The target is a DUF2787 family protein from the Vibrio harveyi group.

Target sequence: MKVNYSELKAVFNLCSLEKLVAYHVDEIALNDDLQSFTLRFSPSGQPCQPVDIRVHRSHGEAWKVRYLTTYDSEQNTEAYFHFHFVHGWFYQSDIGACELLHPEVCQLFQSWLKGFIHQLRNDCYQPPQLILLASSNSN

Starting binder sequence: HTEFVKEAEEFLEELLENAGEQDEHEKRMTVKYIVARLEQDIDYVEKNFVVSKRERQIFKDFKKELKKVKTLEELLKVVRKYRKKLNQ

Co-folded model of the target and the binder:
């Protein structure tokens, strides 16, 4: 299944996520050869969900959002929400799987994003951790 | 009406050729998603098409094995097995 990133960007307001990523990496001297990393947002003693945002790029291009995963808690390694912007997939632990472009998924993401941004502005998260080796090596 | 199995096989082959692009979390989510979609596609086919007794048994066994897979490699093996059975 292939999805058009530009269509997803418009529908899901990925521009806001891309700006968020850029804001947090602006202070960091990234290797020009780096093509992927994860930003991990951990709660700062507040009752909010941990969030992983994986981004990727081709050399010399701007960062794109690859996926976003939320978790019920810091102790839970199983995804609560998973939004995959390359393959166009959505997964939720109670609902199951469907296409990312389903209207209810788009509405859910917009509501979630507004809440996430609000929580970031109210210091509900520690500074995000940059994770370079989140994937299995050579697997 | 069984083309979705071959499509899943081809997609999994492409993913495994590019395995370095996915992290371990992403691989686990991919398995969960594809299994869920295959089960949904089986249910759709059984509801909307004439399916032989042989095909129904193949689908039943396929669902049973799909519940056990944990990795992309295991999933591809199961998908290939059942694509071949459906083509016999």
């Amino acid at each position: 299944m292939k999805v058009n990133y530009s269509e997803l960007k418009a529908v899901f307001n990925l521009c806001s996520l891309e700006k968020l990523v850029a804001y947090h990496v602006d202070e960091i001297a990234l290797n020009d050869d780096l093509q992927s990393f994860t930003l991990r947002f951990s709660p700062s003693g507040q009752p909010c969900q941990p969030v992983d945002i994986r981004v990727h790029r081709s050399h010399g291009e701007a960062w794109k959002v690859r996926y976003l995963t939320t978790y019920d808690s810091e102790q839970n390694t199983e995804a609560y929400f998973h939004f995959h912007f390359v393959h166009g997939w959505f997964y939720q632990s109670d609902i199951g799987a469907c296409e990312l472009l389903h209207p209810e998924v788009c509405q859910l993401f917009q509501s979630w994003l507004k809440g996430f941004i609000h929580q970031l502005r109210n210091d509900c998260y520690q500074p995000p951790q940059l994770i370079l080796l989140a994937s299995s090596n050579s697997n | 009406h069984t083309e979705f199995v071959k499509e899943a096989e081809e997609f999994l082959e492409e993913l495994l050729e590019n395995a370095g692009e996915q992290d371990e979390h992403e691989k686990r989510m991919t398995v969960k998603y594809i299994v869920a979609r295959l089960e949904q596609d089986i249910d759709y086919v059984e509801k909307n098409f004439v399916v032989s007794k042989r095909e129904r048994q193949i689908f039943k066994d396929f669902k049973k094995e799909l519940k056990k897979v944990k990795t992309l490699e295991e999933l591809l093996k199961v998908v290939r097995k059942y694509r071949k059975k459906l083509n016999q």

All structures and binding outcomes here were predicted by computation, and none was measured in an experiment.

## Mutant 1: D23M and Q40F

Binder residue D23, in the loop between the first two helices, formed a salt bridge with target R54, hydrogen-bonded to Y67 and lay against A134 and S135. Binder Q40, in helix 2, hydrogen-bonded to the backbone of target A97.

Predicted binding was greatly reduced, and the starting design remained the reference. The mutant could not be placed reliably on the target. Neither hydrophobic replacement can reproduce the original polar interactions, which is a plausible cause, although the two mutations cannot be judged separately.

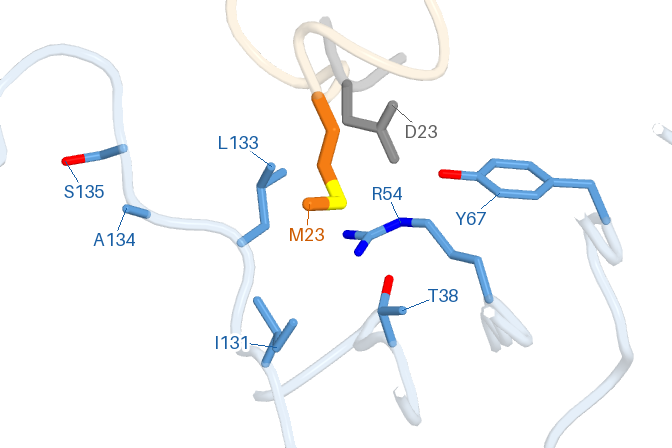
D23M near target R54, Y67, A134 and S135, with the old side chain in gray, the new one in orange and target residues in blue. Dashes in these pictures mark polar contacts in a single prediction; the description keeps to bonds found in a majority of the models.

## Mutant 2: T30A

T30, in the binder's helix 2, rested against target W89.

The modelled interaction got stronger, and this mutant became the reference. A30 still touched W89, and binder R37 gained a contact with target A97. Alanine suits a helix better than the β-branched threonine does, and its smaller side chain may let the helix settle more comfortably against the tryptophan ring.

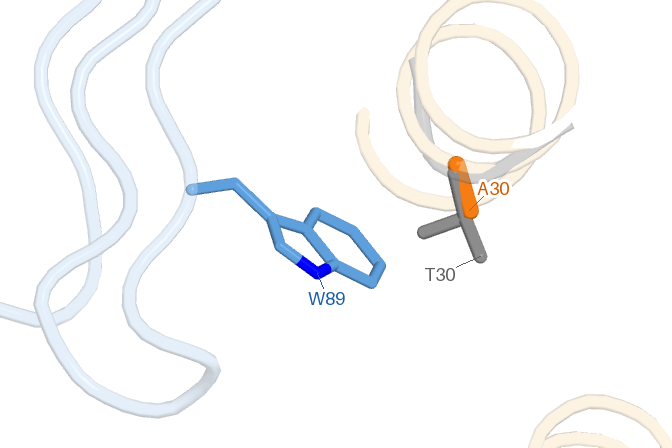
T30A beside target W89.

## Mutant 3: M29L and A30V

These mutations were neighbours in helix 2. Binder M29 packed against target A79, H82 and Y91, while A30 touched target W89.

The pair was predicted to be severely damaging and was discarded. No dependable binding mode emerged. Both replacements add branching close to the backbone and might crowd a snug part of the interface, but this mutant alone could not show how much each mattered.

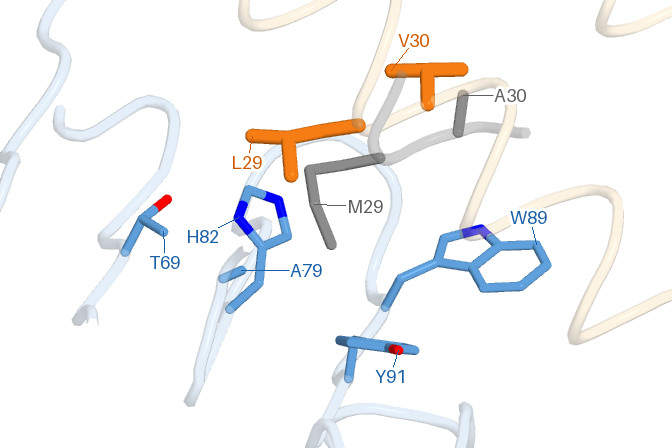
M29L and A30V near target A79, H82, W89 and Y91.

## Mutant 4: R28K

Binder R28, also in helix 2, had no consistent contact with the target.

The mutation was predicted to be tolerated, with little difference either way, so the reference kept arginine. K28 did form a salt bridge with target E78. Exposed ion pairs often contribute little because water competes for both charges, and E78 already had a partner in binder K32. Either might explain why the extra contact brought no clear benefit.

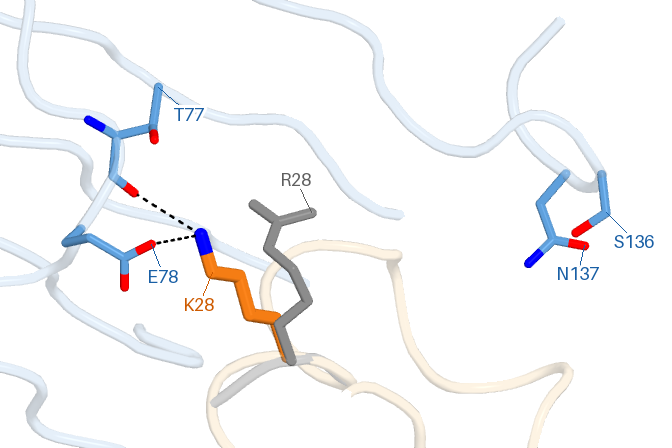
R28K near target T77 and E78.

## Mutant 5: H25N and R28Q

H25, near the start of the binder's helix 2, lay against target Y67, T69 and Y71 and hydrogen-bonded to T69. R28 had no regular partner on the target.

The modelled interaction got weaker, and neither mutation was kept. N25 hydrogen-bonded to target Y71 but lost the histidine's packing and its bond to T69. Q28 was as uninvolved as the arginine had been. The loss of the histidine ring is the likelier cause, since asparagine offers much less surface, though H25N was not tested alone.

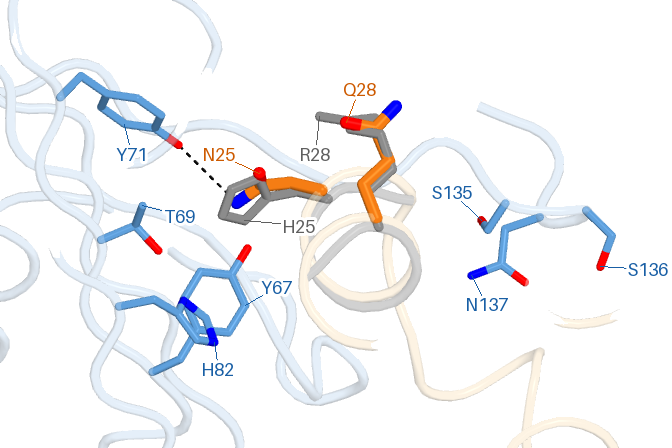
H25N and R28Q near target Y67, T69 and Y71.

## Mutant 6: K32W

Binder K32 did two jobs from the middle of helix 2, forming a salt bridge with target E78 and packing against Y91.

Predicted binding was reduced, so lysine stayed. W32 still touched Y91, but the salt bridge was gone. Lysine combines a greasy stalk with a charged tip, and a larger aromatic surface apparently did not make up for leaving E78 without its partner.

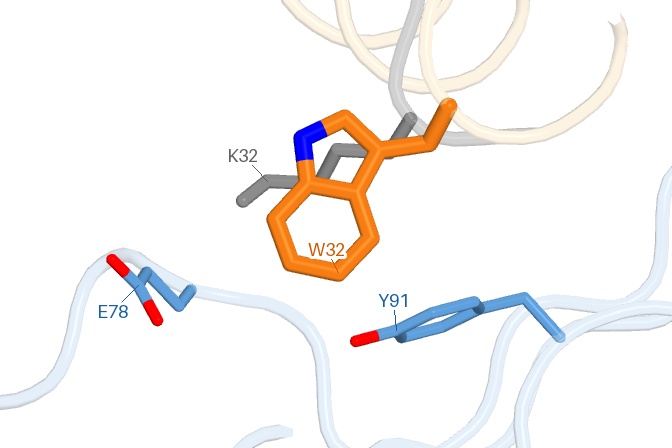
K32W with target E78 and Y91.

## Mutant 7: D23E and K32P

In the reference, the binder's loop residue D23 paired with target R54, hydrogen-bonded to Y67 and touched A134. K32, in helix 2, engaged target E78 and Y91.

Together the mutations were predicted to be highly damaging, and the reference stood. The position of the binder became too uncertain to assign contacts. Proline removes the lysine's charge and tends to break a helix, while glutamate keeps the aspartate's charge but holds it farther out. The proline is the more obvious suspect, but D23E may have contributed.

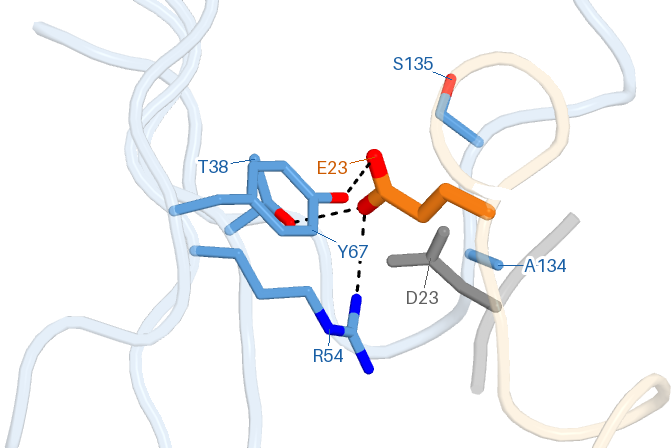
D23E near target R54, Y67 and A134.

## Mutant 8: F11Y

F11, in the binder's helix 1, packed against target H87 and W89.

Predicted binding was greatly improved, making this the new reference, with both T30A and F11Y. Y11 hydrogen-bonded to target W89 and touched M1, while the H87 contact dropped away. Tyrosine differs from phenylalanine by only a hydroxyl, so the new hydrogen bond probably helped fix helix 1 in place.

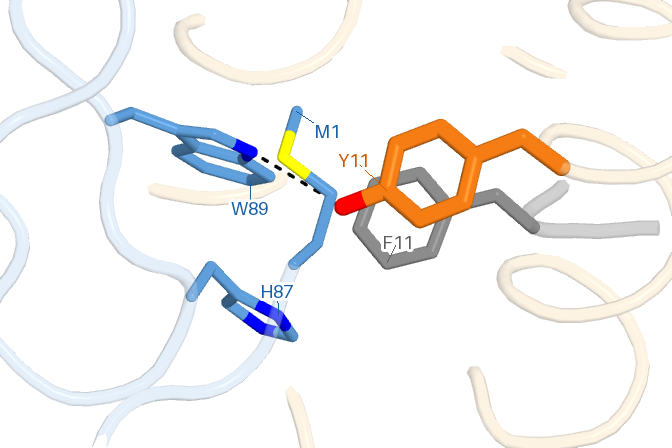
F11Y with target M1, H87 and W89.

## Mutant 9: M29Q

Binder M29 reached from helix 2 to target A79, H82 and Y91.

The modelled interaction got much weaker, and methionine was retained. Q29 touched only H82, and a contact gained between binder H25 and target Y71 did not compensate. Glutamine is about as long as methionine, but its polar amide is probably a poor match for a patch formed by a methyl group and two rings.

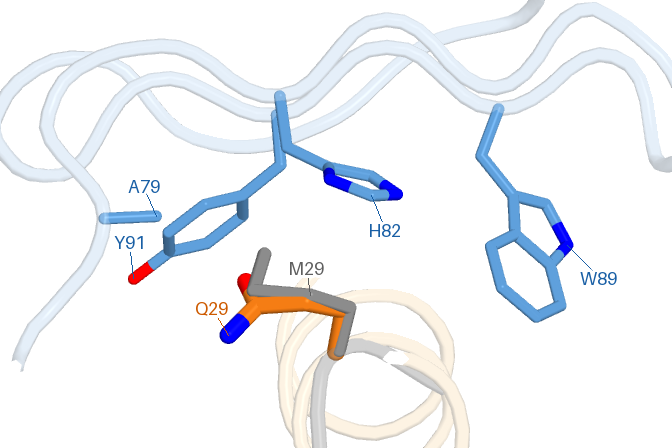
M29Q near target A79, H82 and Y91.

## Mutant 10: Q22M and R28K

Q22, in the binder's loop, only grazed target H87. R28, in helix 2, made no lasting contact.

This combination was predicted to be advantageous, and both mutations joined the reference. M22 brushed target H87 and W89, and K28 again formed a salt bridge with E78. Binder L15 also began to pack against W89, while the backbone hydrogen bond between binder E21 and target R66 was lost.

Because R28K alone had made little difference, Q22M may have helped by adding hydrophobic surface near W89. However, that earlier comparison lacked Y11, and the methionine's contacts were faint, so the credit stays with the pair.

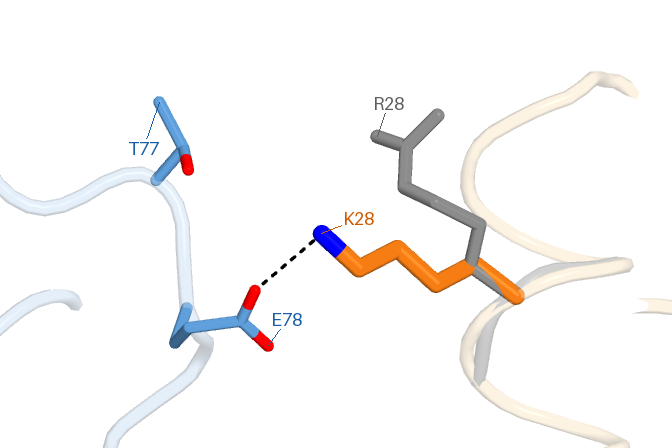
R28K beside target T77 and E78.

## Mutant 11: Y33F

Binder Y33, in helix 2, lay against target W89, A97 and C98.

Removing its hydroxyl was predicted to be damaging, and the mutation was dropped. F33 kept all three contacts and added target M1, while binder M29 picked up W89. These contacts do not explain the loss, particularly as Y33 had shown no hydrogen bond to the target.

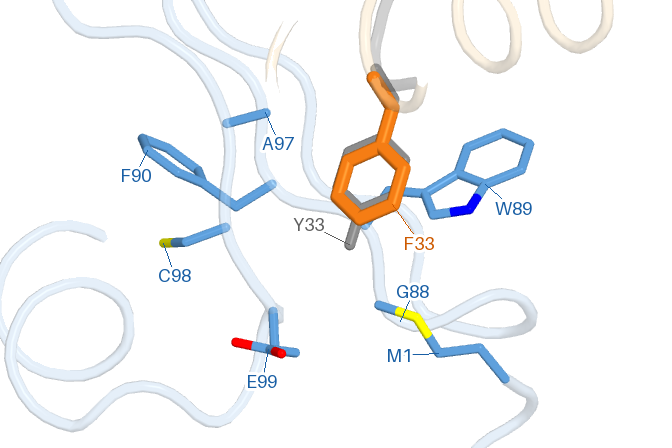
Y33F among target M1, W89, A97 and C98.

## Mutant 12: M29L

This time leucine was introduced alone at binder position 29, where methionine packed against target A79, H82 and Y91.

Predicted binding was sharply reduced, so M29 stayed. L29 touched the same three residues. Binder E21 even regained its backbone hydrogen bond to target R66, and H25 touched Y71. The contacts therefore give no explanation, but shape might, since leucine is shorter, branched and less adaptable than methionine. Taken with M29Q, this suggests that the site needs both hydrophobicity and a slender, flexible chain. M29L could also have accounted for much of the loss in mutant 3.

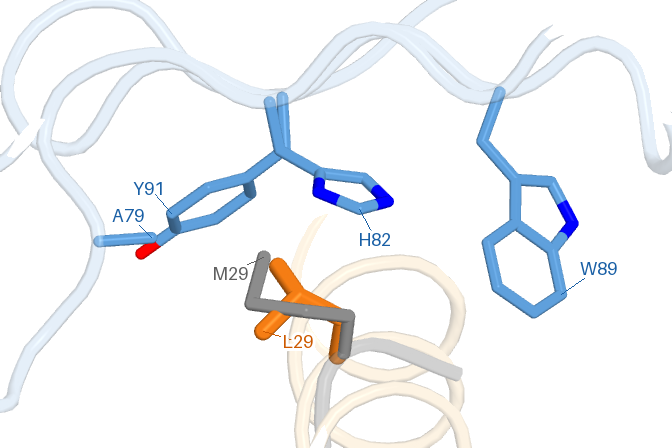
M29L with target A79, H82 and Y91.

## Mutant 13: Y11F

This mutation restored the original residue in the binder's helix 1, where Y11 hydrogen-bonded to target W89.

The modelled interaction got weaker, and the reference kept tyrosine. F11 packed against W89 without the hydrogen bond. Binder E14 gained a hydrogen bond to the backbone of target M1, and L15 touched H87, but these were not enough. Tyrosine was thus favored in two backgrounds, supporting a role for its hydroxyl.

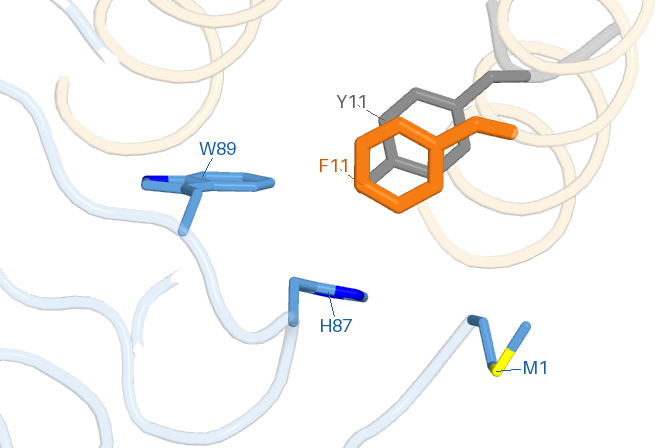
Y11F near target M1, H87 and W89.

## Mutant 14: L15S and R37E

Binder L15, in helix 1, touched target W89. Binder R37, in helix 2, lay along target A97 and C98.

Predicted binding was reduced, and neither change was carried forward. S15 had no consistent target contact and E37 barely reached A97 and C98, although binder M29 gained a contact with W89. Both replacements are shorter and probably gave up useful packing. Glutamate might also be repelled by the nearby target E99. Their separate effects remain unknown.

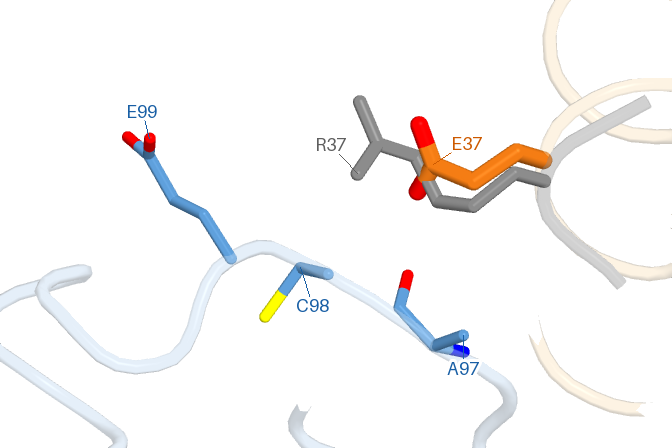
R37E near target A97, C98 and E99.

## Mutant 15: Q57K

Q57 sat in the binder's helix 3 and did not engage the target.

Predicted binding was essentially unchanged, so the reference stayed as it was. K57 made no contact either, though binder M29 touched target W89. The added charge was presumably too far from the interface to matter.

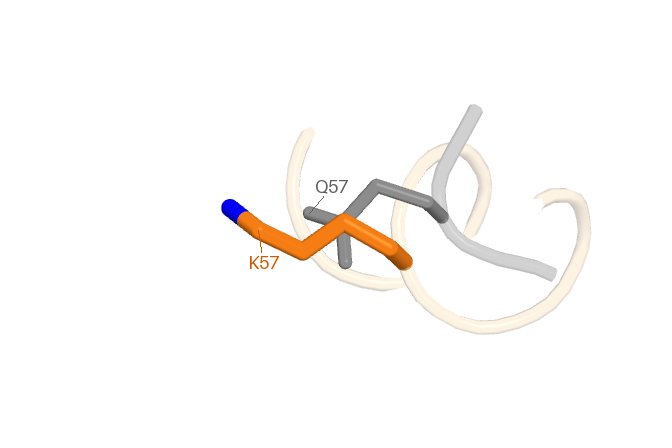
Q57K, with no target residue close enough to be drawn.

## Mutant 16: G20A

G20, near the end of the binder's helix 1, made only glancing contact with target S135.

Alanine was predicted to be tolerated but offered no clear gain, and glycine was kept. A20 had no persistent contact with the target, suggesting that the light touch on S135 contributed little.

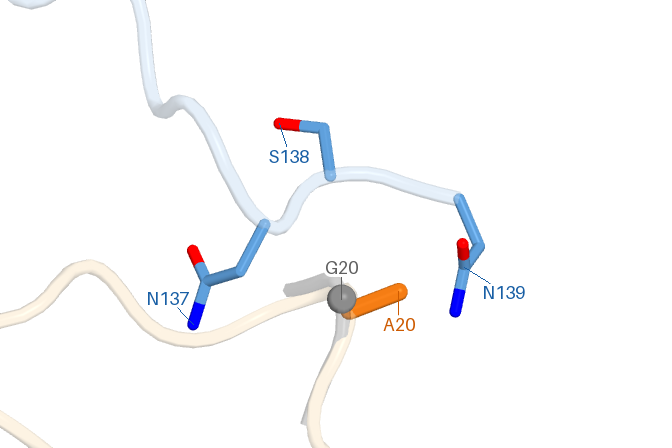
G20A near target N137, S138 and N139.

## The best design and what the target favors

The best design was mutant 10, which carried F11Y, Q22M, R28K and T30A. Its predicted binding was greatly improved over the start, and its interface was modelled with confidence.

Final binder sequence: HTEFVKEAEEYLEELLENAGEMDEHEKKMAVKYIVARLEQDIDYVEKNFVVSKRERQIFKDFKKELKKVKTLEELLKVVRKYRKKLNQ

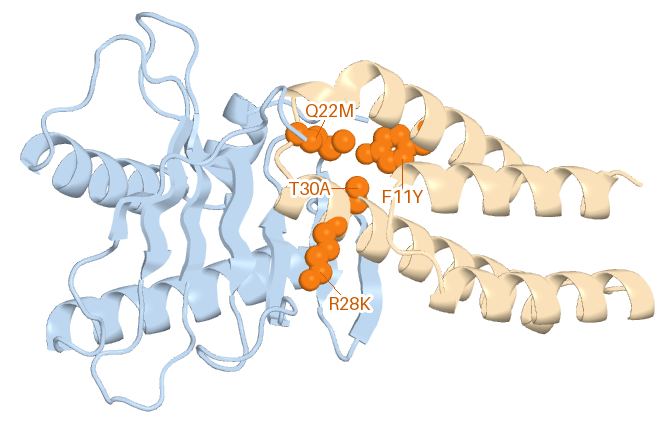
The whole final complex, with the target in pale blue, the binder in pale orange and the side chains that differ from the start as orange spheres.

The predictions favored a binder that laid helix 2 across the target's strands and surrounded target W89. There, they preferred a hydrogen-bonding tyrosine at binder position 11, a small alanine at 30 and tyrosine over phenylalanine at 33, with L15 adding hydrophobic packing. The patch formed by target A79, H82 and Y91 was especially selective, favoring methionine at 29 over both polar glutamine and branched leucine.

Around this centre, the predictions favored complementary polar groups. Binder K32 paired with target E78, joined by K28, which gave no clear benefit alone. D23 paired with target R54, H25 fitted against Y67 and T69, and R37 and Q40 met the strand containing A97, though these four were changed only in double mutants. Binder E26 engaged target R66 and H84 but was never varied.

The predictions argued against replacing M29, removing the hydroxyl at 11 or 33, or giving up the charge at 32, and proline within helix 2 looked risky. Extra contacts did not reliably improve modelled binding, and single changes at the peripheral positions 20 and 57 made little difference.